The starting design is an antibody Fv set against the bacterial phosphocarrier protein NPr.

Target sequence: MSESVTRHFEIVNEKGLHARASAKFVEVVEAFDASAEVSRDGMSTGGDSIMGLLMLAAGKGSSIEVETSGPDAVALADALEKLVADRFGEDM

Starting design: VH: DVQLQESGPSLVKPSQTLSLTCSVTGDSITGSRSSWIRKFPGNRLEYMGYVKSESRIDYNPSLKSRISITRDTSKNQYYLDLNSVTTEDTATYYCANGVSYYWGQGTLVTVSA VL: DIVLTQSPATLSVTPGNSVSLSCRASQSVFIILHWYQQKSHESPRLLIKYVSTLASGIPSRFRGRGRGTRFRLSINSVETEDFGMYFCQQILHSPYTFGGGTKLEIK

In silico complex, binder last:
Amino acid sequence: MSESVTRHFEIVNEKGLHARASAKFVEVVEAFDASAEVSRDGMSTGGDSIMGLLMLAAGKGSSIEVETSGPDAVALADALEKLVADRFGEDM
Amino acid sequence: DVQLQESGPSLVKPSQTLSLTCSVTGDSITGSRSSWIRKFPGNRLEYMGYVKSESRIDYNPSLKSRISITRDTSKNQYYLDLNSVTTEDTATYYCANGVSYYWGQGTLVTVSA
Amino acid sequence: DIVLTQSPATLSVTPGNSVSLSCRASQSVFIILHWYQQKSHESPRLLIKYVSTLASGIPSRFRGRGRGTRFRLSINSVETEDFGMYFCQQILHSPYTFGGGTKLEIK
């Protein structure tokens, strides 16, 4: 039975959840047999929407809430936590 | 336990369509990726594509003009159609569930005149 | 397409010794990489998903590590049932390519 998992991530890269970071986020989400819903300050979007993620305007130091669901929900949550902590692969 | 079984012809003539069925038992294919992978002589594995429960289909671009993956959730089956085959399509064909957690035993398909 | 290069092509080992197999990607695949085992006359079996998570029923002597472009599969104290082919696959960017494999054989 698949689970639904909710976690909070602090944005730590200088540019925050900008276009390239959002594209990487979506690319990772799409690699799992799971889905993600991402929320900030009462706004939410699918983790498969670059435009939706951009609209959250999550800058450095802000927090996003990510709920994953489906057969790989836990694995996706772990991967997204690593991705965000790794600054989406950016140097800063 | 999830089990997958490929079925279909073992011999197909060039220019014909290769059609295979994957029968799944032990879990519903709804909500999971239903994938096809093939292994050529010489141990090269090639991802062919998948279909997900409602709207998501992904095909290897090298096969995009020739491949179709479809499913019948009421029979818990999914299907591979590969059009216009040549001898280069001779391979063992596998179906796989989810993120390839379980694989079928594979079926050898030979394309020969 | 992302090319996965596995090395060595063949690895000979005496049971009881430990080995490490390499998978190198032509561009970053982050941690979205799986390892499979295929023994003679069997279908591929998922060993490790997402670099380091053991699949159900896989013994703890199998261990994976890596990130980005360099990945390794380690087998501590190889057992006779471990001989066969090992493949990596990336699942970050379609087409989801496989490596060419490493054959693990008895020395």

Binder residues are marked VH or VL and numbered sequentially along each chain; unmarked residues belong to NPr. All structures and binding effects described here are predicted by computation, not measured.

VL lies across NPr's helices: VL F30 rests against V28, A79, K82 and L83, while VL I31, VL I32 and VL L92 add nonpolar contact. VL Y50 meets F32 and hydrogen-bonds to D72, and VL K49 and VL R67 form salt bridges with D72 and D86. VH R33 and VH R56 engage E30, and VH V99 sits against D33. This design is the first baseline.

What happens with G to H at VH position 31 and F to T at VL position 30? Predicted affinity falls sharply. The candidate cannot be placed reliably, so its contacts are unknown. VH G31 has no steady partner, whereas VL F30 covers a largely nonpolar patch that small, polar threonine would probably fill poorly. Neither swap is tested alone.

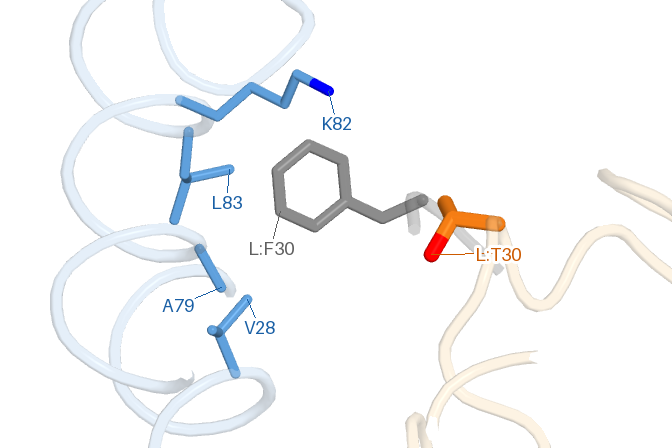
F to T at VL position 30 beside V28, A79, K82 and L83, with the old side chain gray, the new one orange and target residues blue. Dashes in these pictures mark polar contacts in a single prediction; a bond that most other predictions lack is treated as absent in the text.

How does a candidate fare with V to A at VH position 99, Y to H at VL position 50 and H to M at VL position 93? Predicted binding is about unchanged, and the baseline stays. VL H50 keeps a ring against F32 and trades the D72 hydrogen bond for one to A31's backbone. VH A99 gives up D33, and VL M93 has no steady partner. A salt bridge appears between VH K52 and E30 as the VL R67 bridge disappears, so gains and losses may cancel.

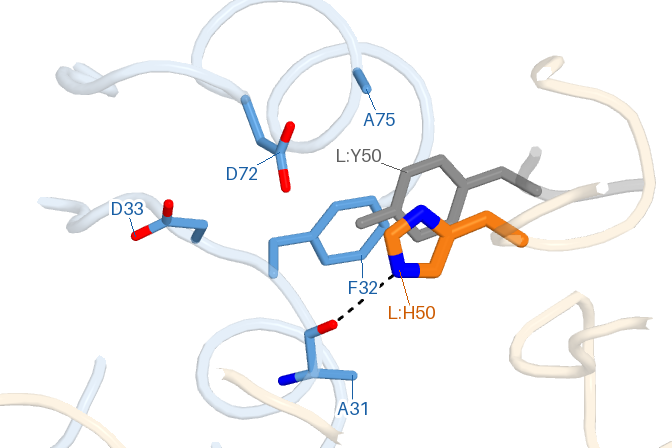
Y to H at VL position 50, with A31, F32, D33, D72 and A75.

What about S to K at VH position 32 and H to V at VL position 93? The pair is predicted to stabilize the complex and becomes the baseline. VH K32 just reaches D33, where serine had no steady contact, and VL V93 grazes E27 as histidine did. Positive charge near an acidic surface may help, but these faint contacts explain little.

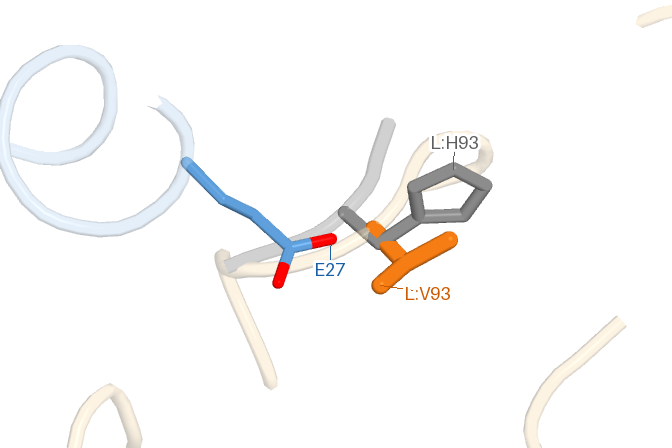
H to V at VL position 93, beside E27.

Suppose VL takes Y to H at position 50, I to E at position 91 and L to R at position 92? The calculation strongly disfavors this candidate and finds no dependable placement. Histidine at VL position 50 was tolerated earlier, so suspicion falls on the other swaps. They put charges where VL I91 brushes A31 and VL L92 lies against E27 and V28, possibly spoiling a nonpolar fit.

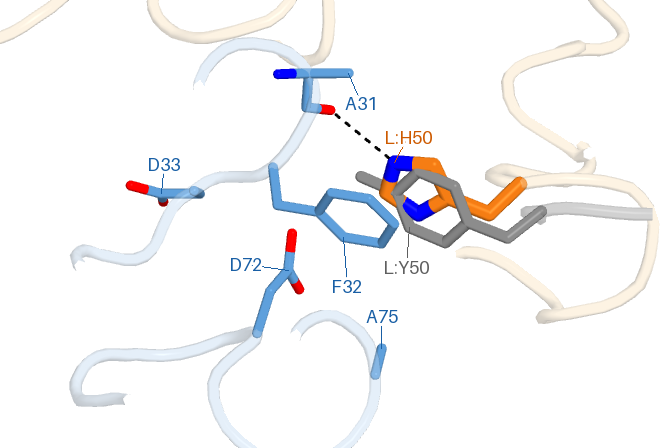
Y to H at VL position 50, shown among A31, F32, D33, D72 and A75.

What follows from V to T at VH position 99, Y to F at VH position 101 and L to Y at VL position 92? They are predicted to weaken binding greatly. VH T99 keeps F32 but loses D33. VH F101 lacks the hydroxyl that bonded tyrosine to D72, and bulky VL Y92 only skims the surface that leucine fitted. Each loss could contribute.

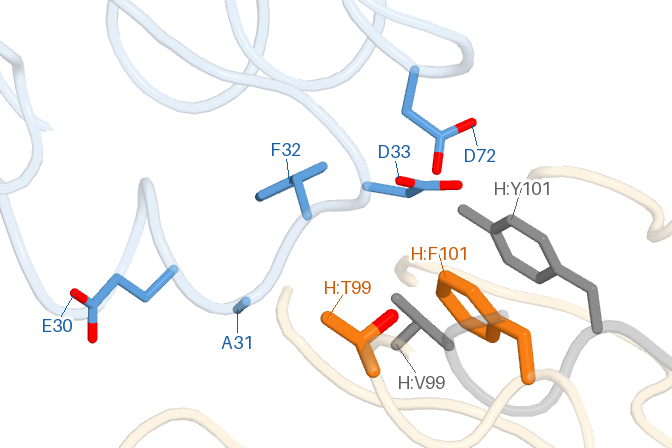
V to T at VH position 99 and Y to F at VH position 101, with E30, A31, F32, D33 and D72.

And V to N at VH position 99, with I to L at VL position 91 and Y to R at VL position 96? Predicted affinity rises, and all three swaps enter the baseline. VH N99 replaces valine's nonpolar contact with hydrogen bonds to A31 and D33. VL R96 also bonds to A31's backbone, which tyrosine did not reach, while VL L91 still only brushes A31. VH R33 gains bonds to F32 and D33, and VH K32 settles against P71. Exposed backbone where the helix becomes a loop seems to suit these donors.

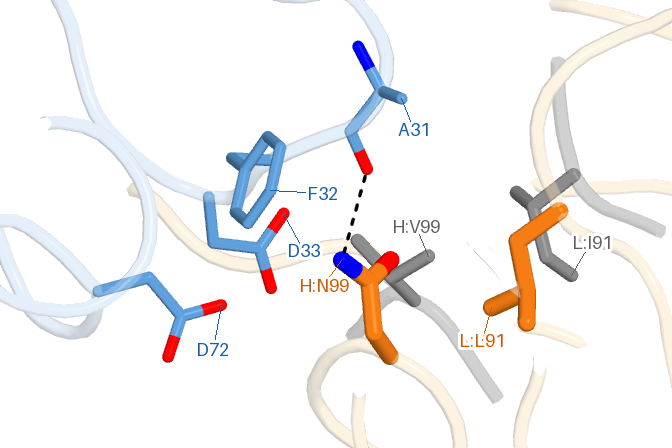
V to N at VH position 99 and I to L at VL position 91, with A31, F32, D33 and D72.

What is the effect of N to M at VH position 99, Y to G at VH position 101 and Y to W at VL position 50? The candidate is inferior by the score. VH M99 offers nonpolar contact in place of hydrogen bonds, VH G101 leaves D72, and VL W50 touches D72 without tyrosine's bond. VH R33 also loses its bonds to D33. The lost polar contacts plausibly outweigh the added packing.

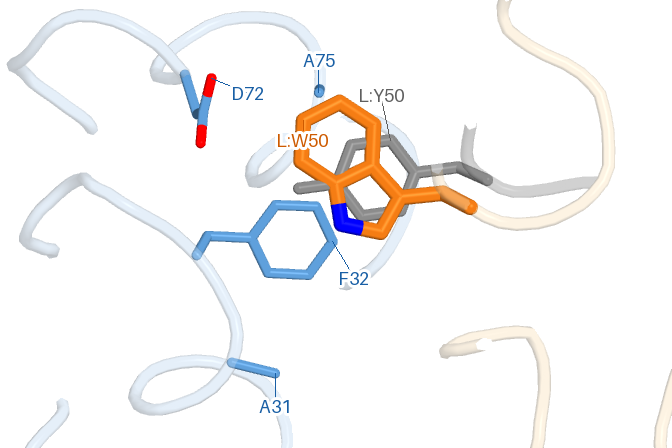
Y to W at VL position 50, with A31, F32, D72 and A75.

How about N to L at VH position 99, Y to F at VH position 101 and L to F at VL position 92? These are predicted to destabilize the complex severely. No trustworthy pose emerges. The VH swaps remove side-chain donors for A31 and D72, and the VL swap again puts a ring at position 92; any of these may be responsible.

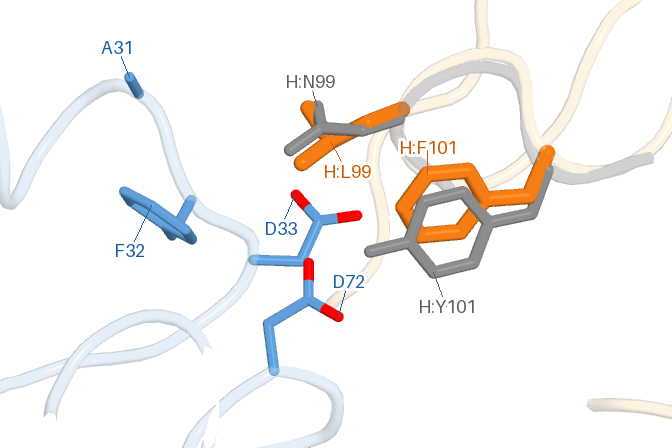
N to L at VH position 99 and Y to F at VH position 101, overlaid on the baseline pose with A31, F32, D33 and D72.

What comes of K to S at VH position 32, N to Q at VH position 99 and R to Y at VL position 96? Predicted affinity falls steeply. VH S32 leaves P71, VL Y96 cannot keep the A31 bond, and the longer VH Q99 bonds to E30's backbone instead of A31's. VH R33 lets go of F32 and D33 too, suggesting that these contacts depend on one another.

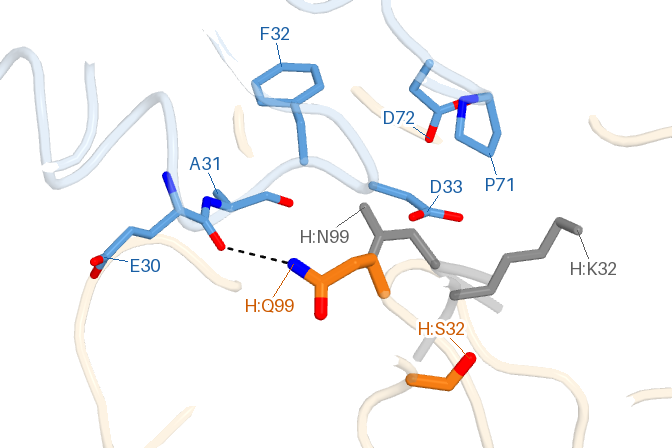
N to Q at VH position 99 and K to S at VH position 32, with E30, A31, F32, D33, P71 and D72.

What if VH takes R to D at position 33, N to K at position 99 and Y to L at position 101? The calculation rates it level with the baseline, which is kept. VH D33 and VH L101 lose their predecessors' contacts, but VH K99 bonds to E30's backbone and lies along A31, F32 and D33. VL K49 also bridges to D72. Lysine may be supplying the positive charge and backbone bonding that arginine provided.

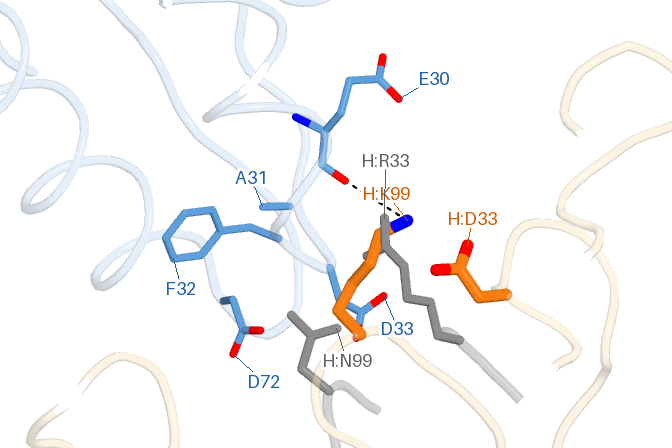
N to K at VH position 99 and R to D at VH position 33, with E30, A31, F32, D33 and D72.

Where do K to R at VH position 52, S to E at VH position 55 and S to D at VL position 52 lead? They are predicted to strengthen binding and are carried forward. VH R52 keeps lysine's bond to F32's backbone, adds one to A34's and forms a salt bridge with D33, as its broad, multi-donor tip allows. VH E55 has no steady partner and VL D52 only grazes K82, so arginine is the likeliest contributor, even as VL Y50 loses its D72 bond.

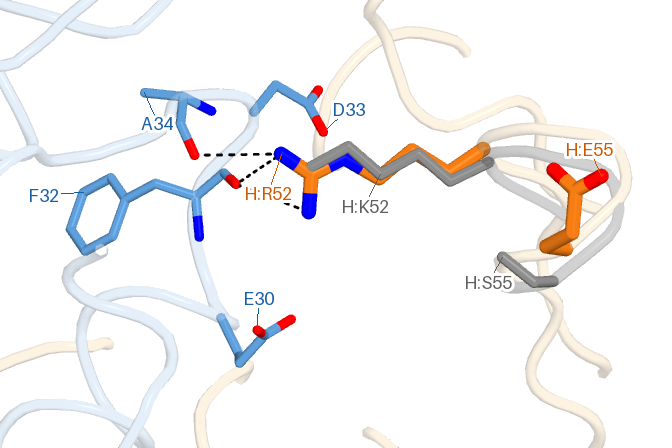
K to R at VH position 52 and S to E at VH position 55, with E30, F32, D33 and A34.

What results from G to N at VH position 31, G to D at VH position 98 and R to L at VL position 96? This candidate is far inferior by the score. Both glycines lay close to D33, and neither replacement finds a steady partner; aspartate may be repelled there. VL L96 cannot bond to A31, and VH R33 again releases F32 and D33.

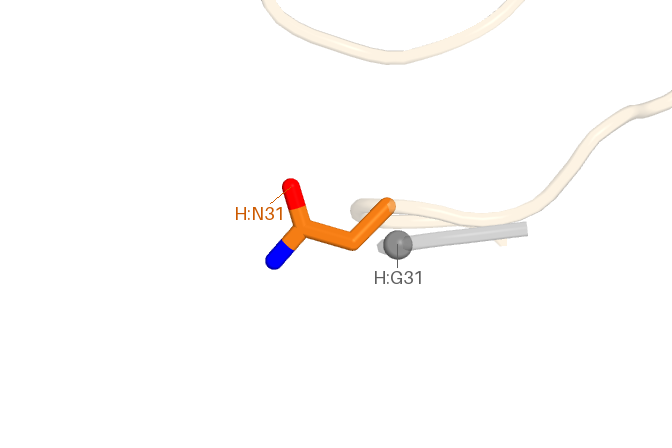
G to N at VH position 31, with the baseline overlaid on the new pose and no target residue near enough to draw.

How does VH respond to K to R at position 32 and R to K at position 52? Predicted affinity falls. VH R32 keeps P71 and gains a salt bridge with D33, but VH K52 loses arginine's hold on F32, A34 and D33. The new bridge apparently cannot replace that network.

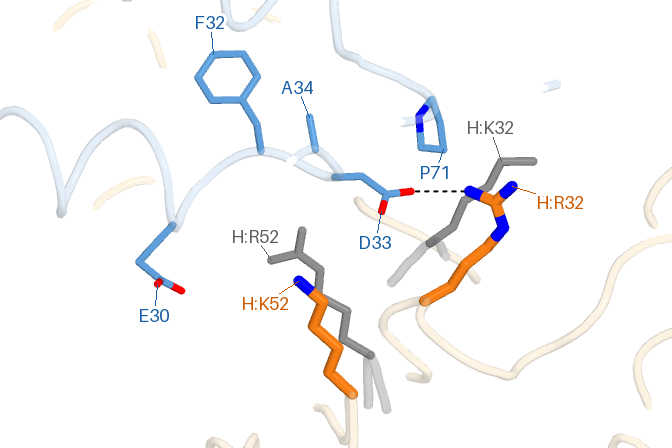
R to K at VH position 52 and K to R at VH position 32, with E30, F32, D33, A34 and P71.

And R to K at VH position 52, alongside L to R at VL position 54 and V to K at VL position 93? The calculation disfavors it. VL K93 gains a salt bridge with E27 and VL R54 stays clear of the target, while VH K52 merely skims F32 and A34. The repeated drop suggests that arginine's shape matters here beyond its charge.

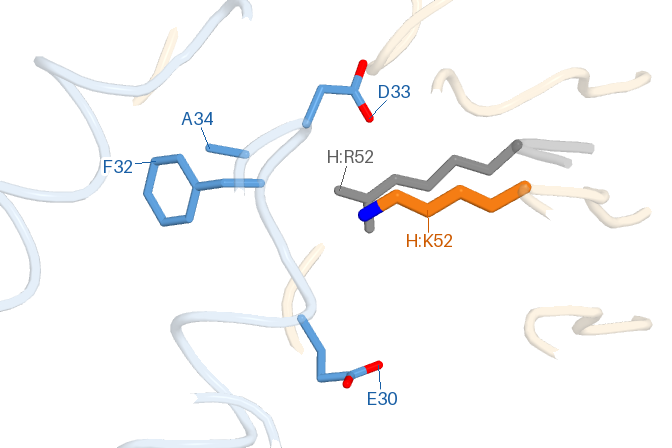
R to K at VH position 52, with E30, F32, D33 and A34.

What do K to I at VH position 32 and Y to Q at VL position 50 bring? Predicted affinity holds steady, and the baseline stands. VH I32 keeps P71 and adds contact with D33, while VL Q50 keeps F32 but loses A75. Neither the charge nor the ring appears essential.

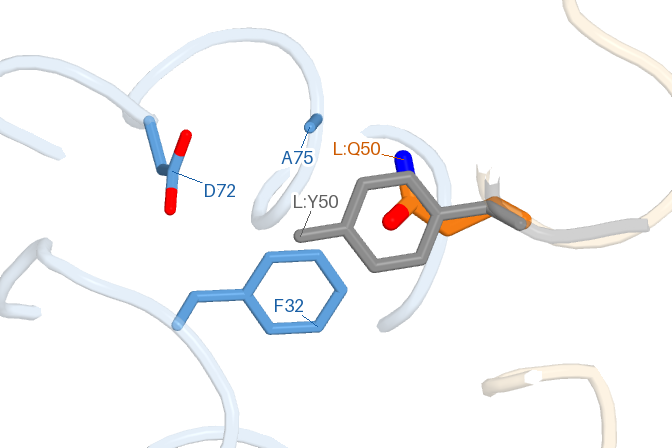
Y to Q at VL position 50, with F32, D72 and A75.

What happens in VH with R to Y at position 33 and G to N at position 98? The pair is predicted to weaken binding markedly. VH N98 gains a hydrogen bond to D33, but VH Y33 retains only the bond to E30's backbone. VH R52 also loses its backbone bonds, and VH K32 leaves P71. Lost charge, crowding at the former glycine, or both may unsettle the site.

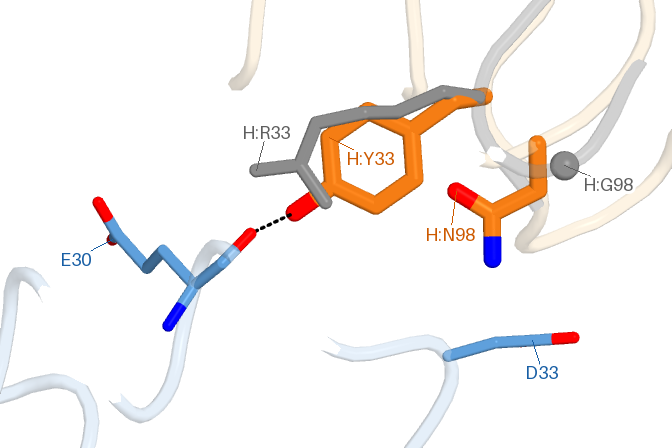
R to Y at VH position 33 and G to N at VH position 98, with the baseline overlaid on the new pose beside E30 and D33.

The best design is the baseline carrying VH K32, VH R52, VH E55, VH N99, VL D52, VL L91, VL V93 and VL R96. Its interface is confidently modelled, and its predicted binding is far stronger than the start's.

Final design: VH: DVQLQESGPSLVKPSQTLSLTCSVTGDSITGKRSSWIRKFPGNRLEYMGYVRSEERIDYNPSLKSRISITRDTSKNQYYLDLNSVTTEDTATYYCANGNSYYWGQGTLVTVSA VL: DIVLTQSPATLSVTPGNSVSLSCRASQSVFIILHWYQQKSHESPRLLIKYVDTLASGIPSRFRGRGRGTRFRLSINSVETEDFGMYFCQQLLVSPRTFGGGTKLEIK

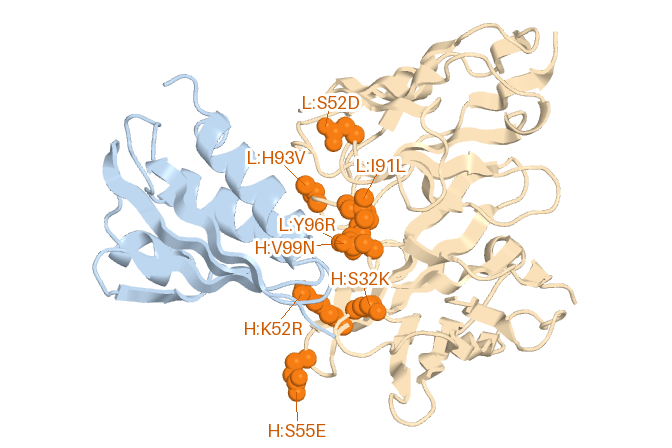
The whole final complex, with the target pale blue, the binder pale orange and side chains that differ from the start as orange spheres.

The predictions favor hydrogen-bond donors and positive charge along the target's E30 to A34 stretch. Arginine at VH position 52 has the clearest support, joined by VH R33, VH N99 and VL R96, though a candidate with VH K99 tolerates losing VH R33. They also favor keeping nonpolar cover on the helices through VL F30 and VL L92. VH Y101 meets D72, and VH R56 and VL R67 pair with E30 and D86, while VH position 32 and VL position 50 accept varied side chains.

Because swaps come in groups, individual blame is uncertain. The predictions nonetheless argue against shortening VL F30, putting rings or charge at VL position 92, enlarging the glycines at VH positions 31 and 98, and giving up the arginines at VH position 52 and VL position 96.